Engineer: The target is a ribosomal subunit interface protein from a Gemmatimonadota bacterium: MEVRITSRHSTLSESLRDRAEDLLSKLNKYGARISVVEMIFDEGKNSKNIEGILHIDGRDPIVAAGAGYDFNEALGQVNDRLKRQLRKLQEQVADHRALSRAEALSQE

The starting binder is a nanobody: QVQLVESGGGLVQAGDSLRLSCAASGLTDSIRLMGWFRQAPGREREFVASISRRGDFTYGTDSVKGRFAISRDNAKNTMYLQMNSLKPEDTAVYYCAAFAVSGDDDQLIYWGQGTQVTVSS

Here is the predicted structure of the unmutated complex.
């Protein structure tokens, strides 16, 4: 998996970049074969904005956006939305095979 | 709604170039990514290349890297695919796609009707 983090404005802080990379590295847990993840940081009129793009082997790309007062808030939103879309993809594969879930929801 | 119209396909010989265009219209502000896909007869649709809404991120599959270049003109809401050094295996219907984010955080995908590219040996 290749990770690309871009800012359209000033340089991202090292801690924000490290958090983004850490969150994106965990997306592999959802079983999709992610080839490239792109995360684009930008400042809008009234908010900090992040765009996320996942390229997945054999699947259509997944896109998500987030906005917040600061980039940490926007990053959390994008990460949650990417995870939601990966979970939906995972459920679609499971439903297509007509298999019941093997695991109980004990840790939810 | 978003409408996508492809153009620029045709019949060419191996080694030739073509430029595909995809004009987007309608409610285009929600689009986050645009891309090209292709489908050869008897095969599944495959991803070719993509470009971000502002044109600052591009990605292409390994089979087309170095030969195809994706670009866009945001004033015209038009995406382009410059295809160089075409090979018979590039023969397919090429589809434009737009990937948008809805208000419920759901992804919407819009497709064009396709343009035929045929590369003879």
């Amino acid at each position: 998996m290749e990770v690309r983090i871009t800012s359209r404005h000033s340089t991202l802080s090292e801690s924000l970049r490290d958090r983004a990379e850490d969150l994106l590295s965990k997306l592999n847990k959802y079983g999709a074969r992610i080839s490239v993840v792109e995360m684009i940081f930008d400042e809008g009129k009234n908010s900090k904005n992040i765009e996320g793009i996942l390229h997945i082997d054999g699947r259509d790309p997944i896109v998500a956006a987030g906005a917040g007062y600061d980039f940490n808030e926007a990053l959390g939103q994008v990460n949650d939305r990417l995870k939601r879309q990966l979970r939906k993809l995972q459920e679609q594969v499971a439903d297509h095979r007509a298999l019941s879930r093997a695991e109980a929801l004990s840790q939810e | 709604q978003v409408q996508l119209v492809e153009s620029g396909g045709g019949l060419v010989q191996a080694g030739d170039s073509l430029r595909l265009s995809c004009a987007a219209s309608g409610l285009t502000d929600s689009i986050r990514l645009m891309g090209w896909f292709r489908q050869a007869p008897g095969r599944e649709r495959e991803f070719v290349a993509s470009i971000s809404r502002r044109g600052d991120f591009t990605y292409g599959t390994d089979s087309v890297k170095g030969r195809f270049a994706i670009s866009r003109d945001n004033a015209k809401n038009t995406m382009y695919l410059q295809m160089n050094s075409l090979k018979p295996e590039d023969t397919a219907v090429y589809y434009c796609a737009a990937f948008a984010v809805s208000g419920d955080d759901d992804q919407l995908i819009y497709w064009g009707q396709g343009t035929q590219v045929t590369v003879s040996s």

Where do they meet?

Analyst: Along the target's strands, including Glu38, Glu51, His55 and Val63, the loop bearing Asp60 and Pro61, and a helix bearing Arg81 and Arg84. Numbering is sequential along each chain, not an antibody scheme. All structures and outcomes here are computed, not measured. Each trial is compared with the reference, the best design so far.

Engineer: Is F57V, in CDR2, a predicted upgrade over the starting design?

Analyst: No, a large downgrade. Phe57 lies against the target's Arg4, Glu38, Ile53 and His55, and with valine no reliable pose emerges. Valine is probably too small to cover that surface.

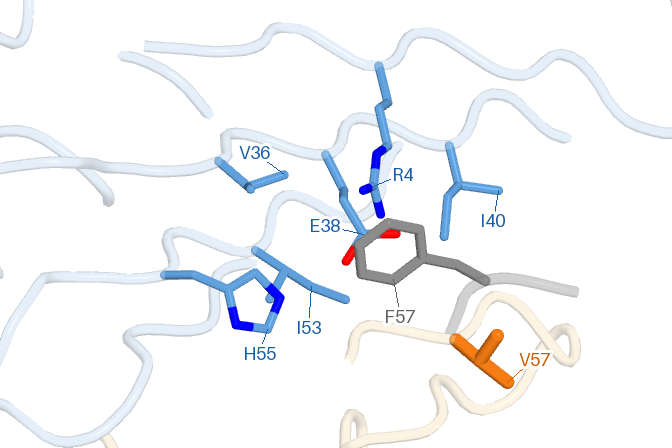
F57V near target Arg4, Glu38, Ile53 and His55, with the old side chain gray, the new one orange and the target's residues blue. These views use one predicted model apiece and draw its polar contacts as dashes; the text goes by what most predictions agree on, which may be fewer bonds.

Engineer: Does Y59D/F99Y make the modelled binder less effective?

Analyst: Yes, far less, and its placement becomes uncertain. In the reference, CDR2's Tyr59 touches the target's Val36 and His55, while CDR3's Phe99 covers Asp60, Pro61 and Val63. Both replacements add polarity at largely nonpolar contacts, and either could be responsible.

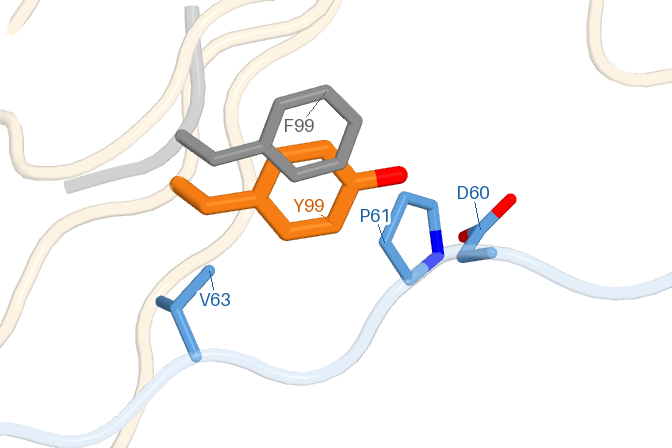
F99Y beside target Asp60, Pro61 and Val63.

Engineer: What would you expect I109F, in CDR3, to do to binding?

Analyst: Probably weaken it. Ile109 rests on the target's Asp60, whereas phenylalanine only grazes Asp60 and Pro61. The binder's Phe47 also loses Pro61, suggesting that the ring disturbs the fit around this loop.

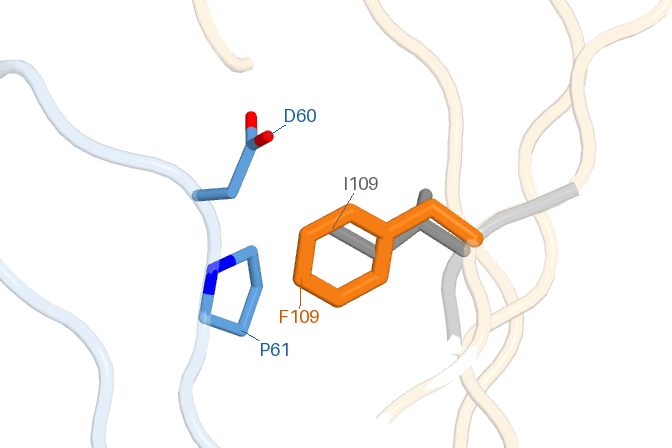
I109F beside target Asp60 and Pro61.

Engineer: Would F57M/D106V change predicted binding?

Analyst: Yes, it is much weaker, with no dependable pose. The replacements remove the ring at 57 and the charge of CDR3's Asp106, which pairs with the target's Arg84 and Lys88. The result echoes F57V, but their effects cannot be separated.

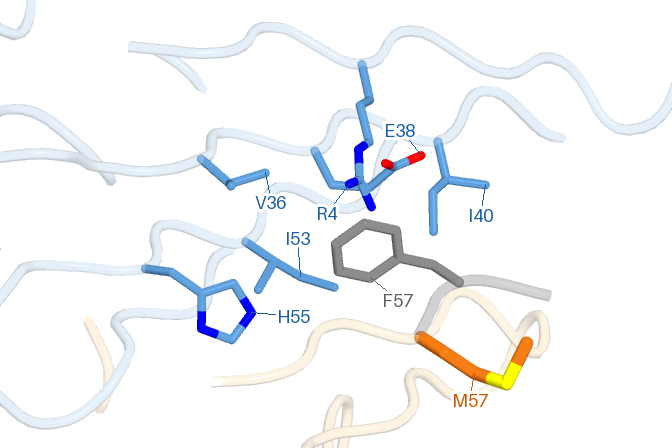
F57M, laid onto the earlier pose, near target Arg4, Glu38, Ile53 and His55.

Engineer: After G55S, in CDR2, does predicted binding go down?

Analyst: No, it goes up, and this becomes the reference. Gly55 has no lasting contact, while serine touches the target's Thr6 and Ile40 and hydrogen-bonds to Glu38. The binder's Ser52 also bonds to Glu38, though Asp56 loses its salt bridge to target Arg8. Two hydroxyls meeting one carboxylate may explain the gain.

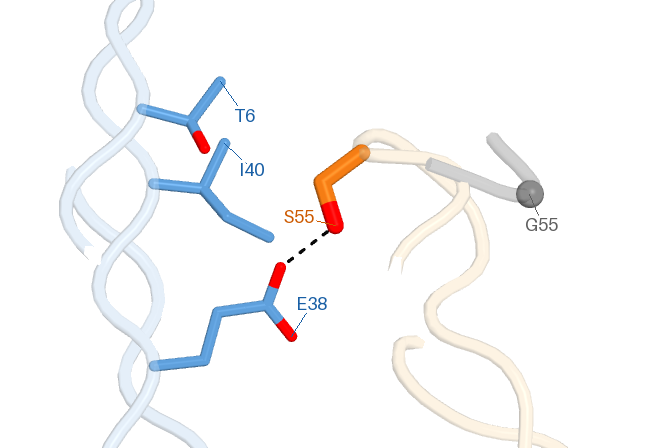
G55S, with the old binder laid onto the new pose, near target Thr6, Glu38 and Ile40.

Engineer: Is neighbouring R54L an upgrade in the predictions?

Analyst: No, a sideways move, so Arg54 stays. Leucine still touches the target's Arg8 but gives up a backbone hydrogen bond to it and a salt bridge to Glu51. Removing a positive charge near Arg8 may offset those losses.

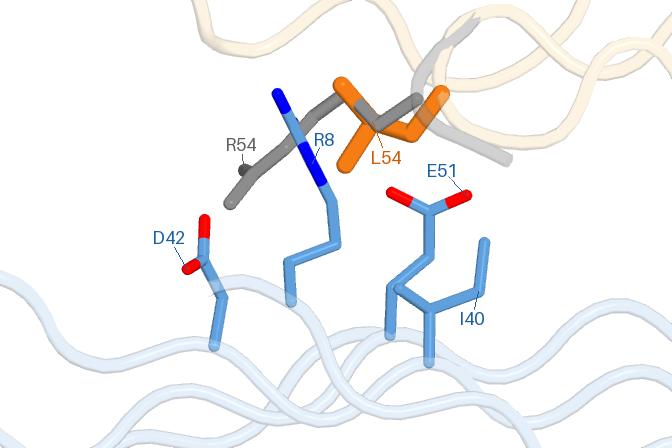
R54L near target Arg8 and Glu51.

Engineer: Does S55Y render the binder less effective, as modelled?

Analyst: No, about equally effective, and Ser55 stays. Tyrosine keeps contact with the target's Ile40, reaches Arg8 and hydrogen-bonds to Asp42, while both serine bonds to Glu38 disappear. One set of contacts seems to substitute for the other.

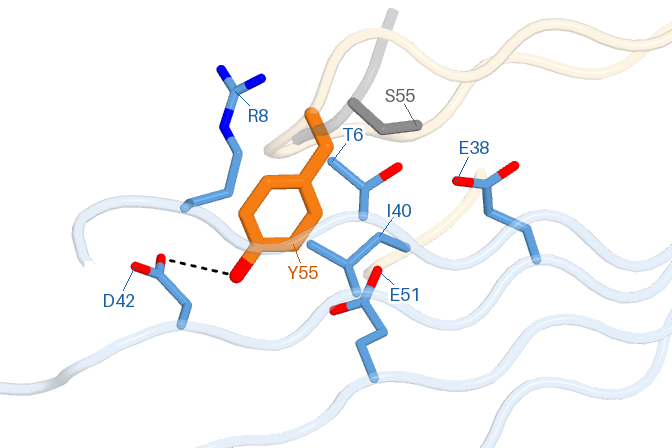
S55Y near target Arg8, Glu38, Ile40 and Asp42.

Engineer: What do you expect from S50H, also in CDR2?

Analyst: Probably weaker binding. Ser50 only brushes the target's His55, whereas histidine presses against it and forms a hydrogen bond. However, framework residues Phe37 and Phe47 lose the target's Asp60 and Pro61, and Asp106 loses Lys88. The added bulk may gain a local contact at the expense of the wider fit.

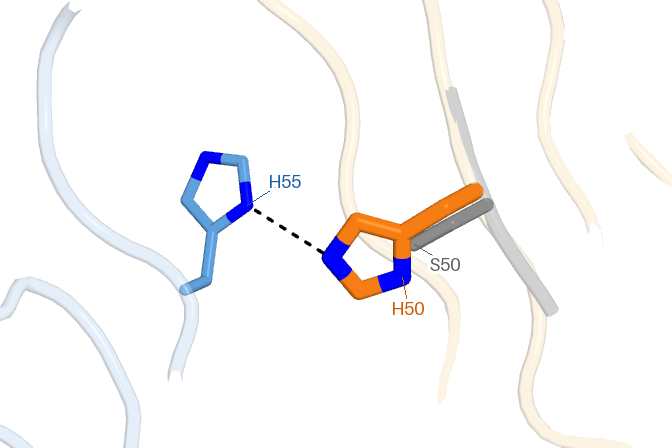
S50H beside target His55.

Engineer: Would F99Q leave the modelled binder binding any differently?

Analyst: Yes, far more weakly, with no convincing placement. Phe99 covers the target's Pro61 and Val63, and a flexible, polar amide presumably makes a poor partner for those nonpolar side chains.

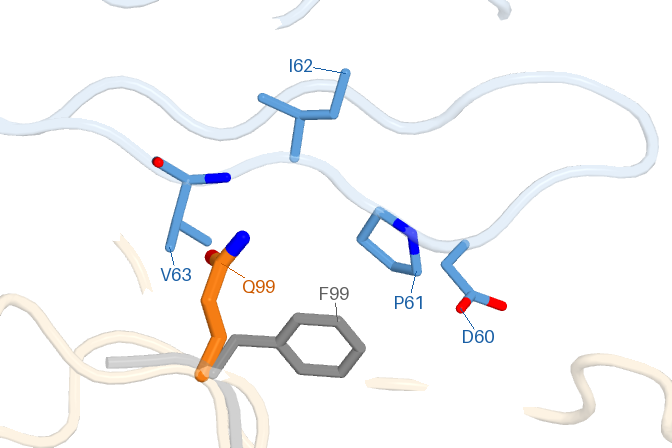
F99Q, laid onto the earlier pose, near target Pro61 and Val63.

Engineer: Does predicted binding fall after R32K, in CDR1?

Analyst: No, it rises, and Lys32 joins the reference. Both side chains touch the target's Val63 and form a salt bridge with Glu51, so the local contacts don't explain the gain. Farther off, the binder's Asp105 and Gln107 gain hydrogen bonds involving the backbone, to target Lys88 and Pro61 respectively.

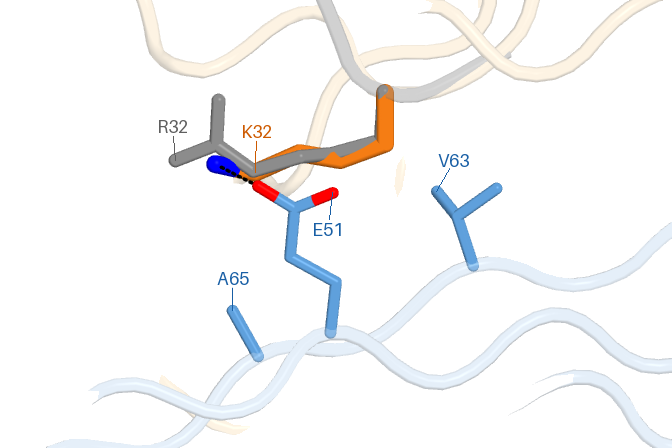
R32K near target Glu51 and Val63.

Engineer: Is G103A, in CDR3, a computed upgrade?

Analyst: No, it is level and is not kept. Neither residue holds a steady contact. Nearby aspartates trade partners: the binder's Asp104 releases target Arg81, Asp105 takes it up, and Asp106 pairs with Arg84. This loop seems to have several comparable arrangements.

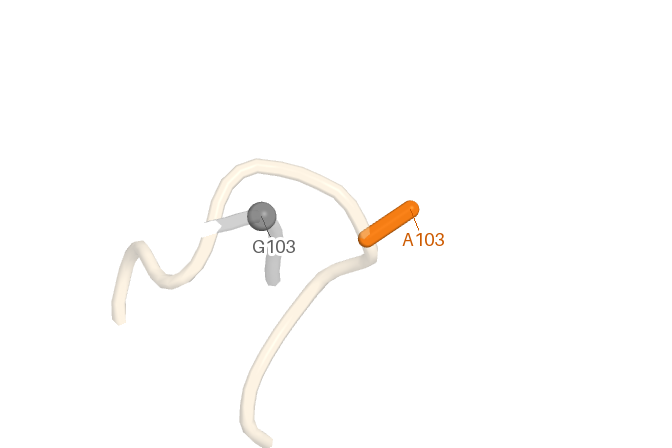
Close-up of G103A, with the old binder laid onto the new pose.

Engineer: Does D106R make the binder less effective in the predictions?

Analyst: No, about as effective, so Asp106 remains. Its salt bridge to the target's Lys88 gives way to a glancing contact with Gln85. That charge reversal is tolerated suggests this bridge contributes little.

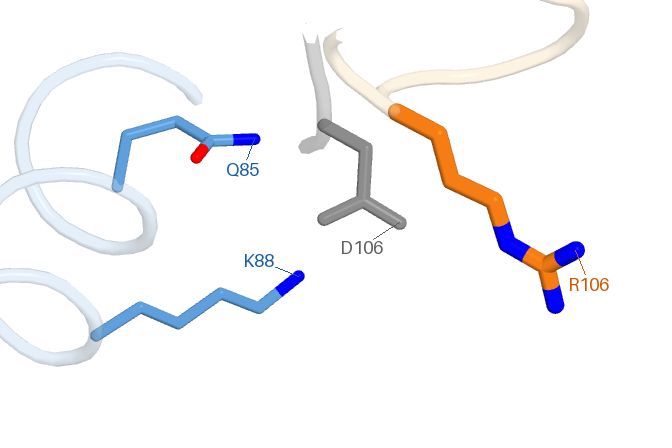
D106R near target Gln85 and Lys88.

Engineer: What should Y59F do to predicted binding strength?

Analyst: Probably nothing, and Tyr59 stays. Phenylalanine loses the hydrogen bond to the target's Ser35 but still lies against Ser35, Val36 and His55. The hydroxyl appears dispensable when the ring remains.

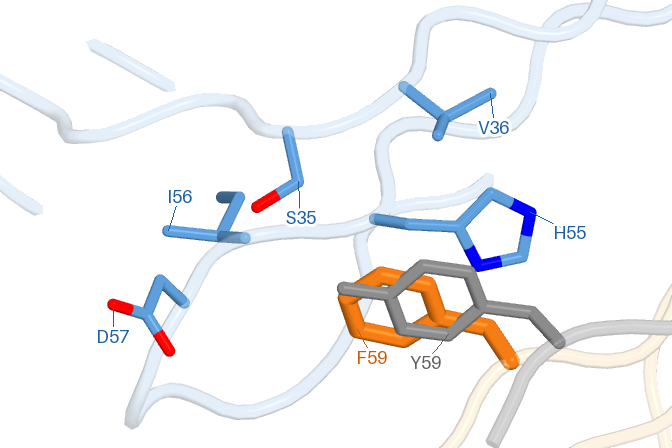
Y59F near target Ser35, Val36 and His55.

Engineer: Would F57V/D105H alter computed binding?

Analyst: Yes, it is much weaker, and the pose shifts. Val57 has only a backbone hydrogen bond to the target's Arg4, where the ring covered Arg4, Val36 and Glu38. His105 touches Arg81 in place of aspartate's links to Arg84 and Lys88, and the binder's Leu33, Phe37 and Phe47 lose contacts too. The earlier F57V result makes valine the likelier cause, though histidine may contribute.

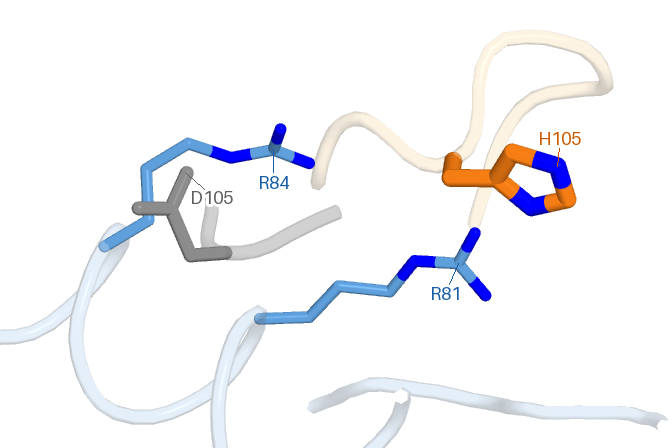
D105H, with the old binder laid onto the new pose, near target Arg81 and Arg84.

Engineer: With G103A/D105G, does predicted binding go down?

Analyst: No, it goes up, and both enter the reference. Ala103 only skims the target's Arg81. Gly105 hydrogen-bonds to Arg84 through the backbone, replacing aspartate's salt bridge there and its bond to Lys88. The binder's Asp104 and Asp106 also lose bridges to Arg81 and Lys88. Since G103A alone is neutral, Gly105 probably matters, at least alongside alanine, perhaps by letting the loop settle against the helix.

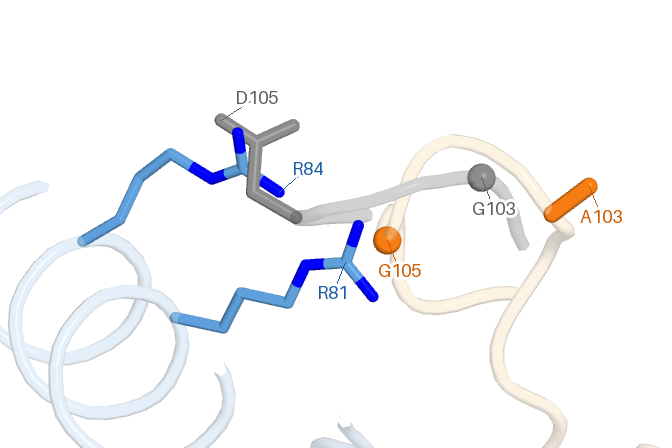
G103A/D105G, with the old binder laid onto the new pose, near target Arg81 and Arg84.

Engineer: Is D104Y an upgrade in the modelled complex?

Analyst: No, a sideways move, leaving Asp104 in place. Aspartate and tyrosine each make only slight contact with the target's Arg81 and Arg84, which may be why such different side chains fare alike.

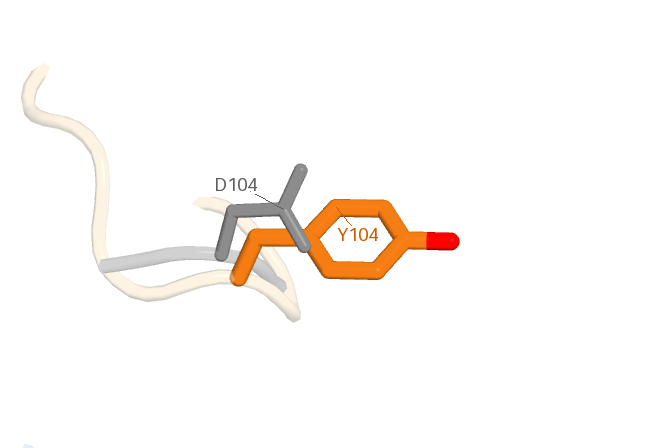
Close-up of D104Y.

Engineer: Does S55G/D106E make predicted binding less effective?

Analyst: No, it is about equal, and the reference stands. Gly55 gives up the target's Glu38 and Ile40, while the binder's Asp56 picks up Arg8 and Ile40. Glu106 pairs with target Lys88 instead of Arg84. These exchanges may compensate for one another, so serine's earlier advantage could depend on its surroundings.

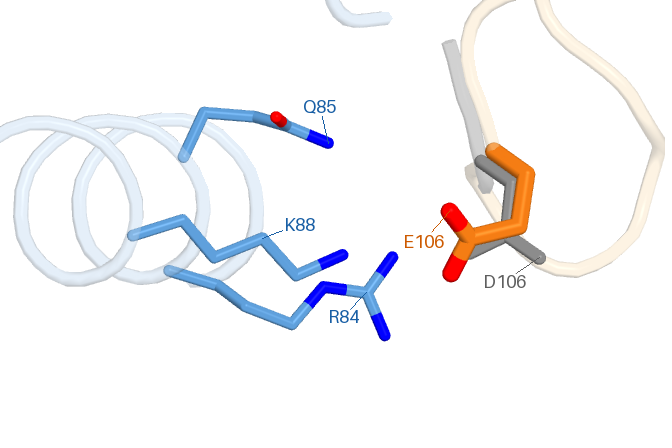
D106E near target Arg84 and Lys88.

Engineer: Which design comes out best overall?

Analyst: The one carrying R32K/G55S/G103A/D105G, predicted to bind far better than the start, with a confidently modelled interface: QVQLVESGGGLVQAGDSLRLSCAASGLTDSIKLMGWFRQAPGREREFVASISRRSDFTYGTDSVKGRFAISRDNAKNTMYLQMNSLKPEDTAVYYCAAFAVSADGDQLIYWGQGTQVTVSS

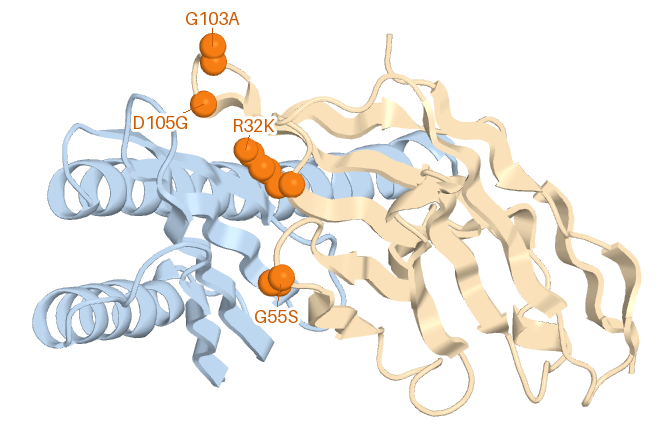
The final complex, with the target pale blue, the binder pale orange and the side chains that differ from the start as orange spheres.

Engineer: What does this target want from a binder?

Analyst: The predictions favor phenylalanine at binder position 57, over the target's Arg4, Val36, Glu38 and His55, and at 99, over Pro61 and Val63. Either tyrosine or phenylalanine serves at 59. Leu33, Phe37, Phe47 and Val101 supply further nonpolar contact, though no trial replaces them.

Around that core, they favor lysine over arginine at 32, facing target Glu51, and glycine at 105, with alanine at 103, against the helix. Serine at 55 suits target Glu38, but tyrosine does about as well. Positions 54, 104 and 106 tolerate changes of charge, so more salt bridges need not mean stronger predicted binding.

The things to avoid are losing the ring at 57, a polar side chain at 99, and added bulk such as histidine at 50 or phenylalanine at 109, both of which cost framework contact with the target's Pro61 loop.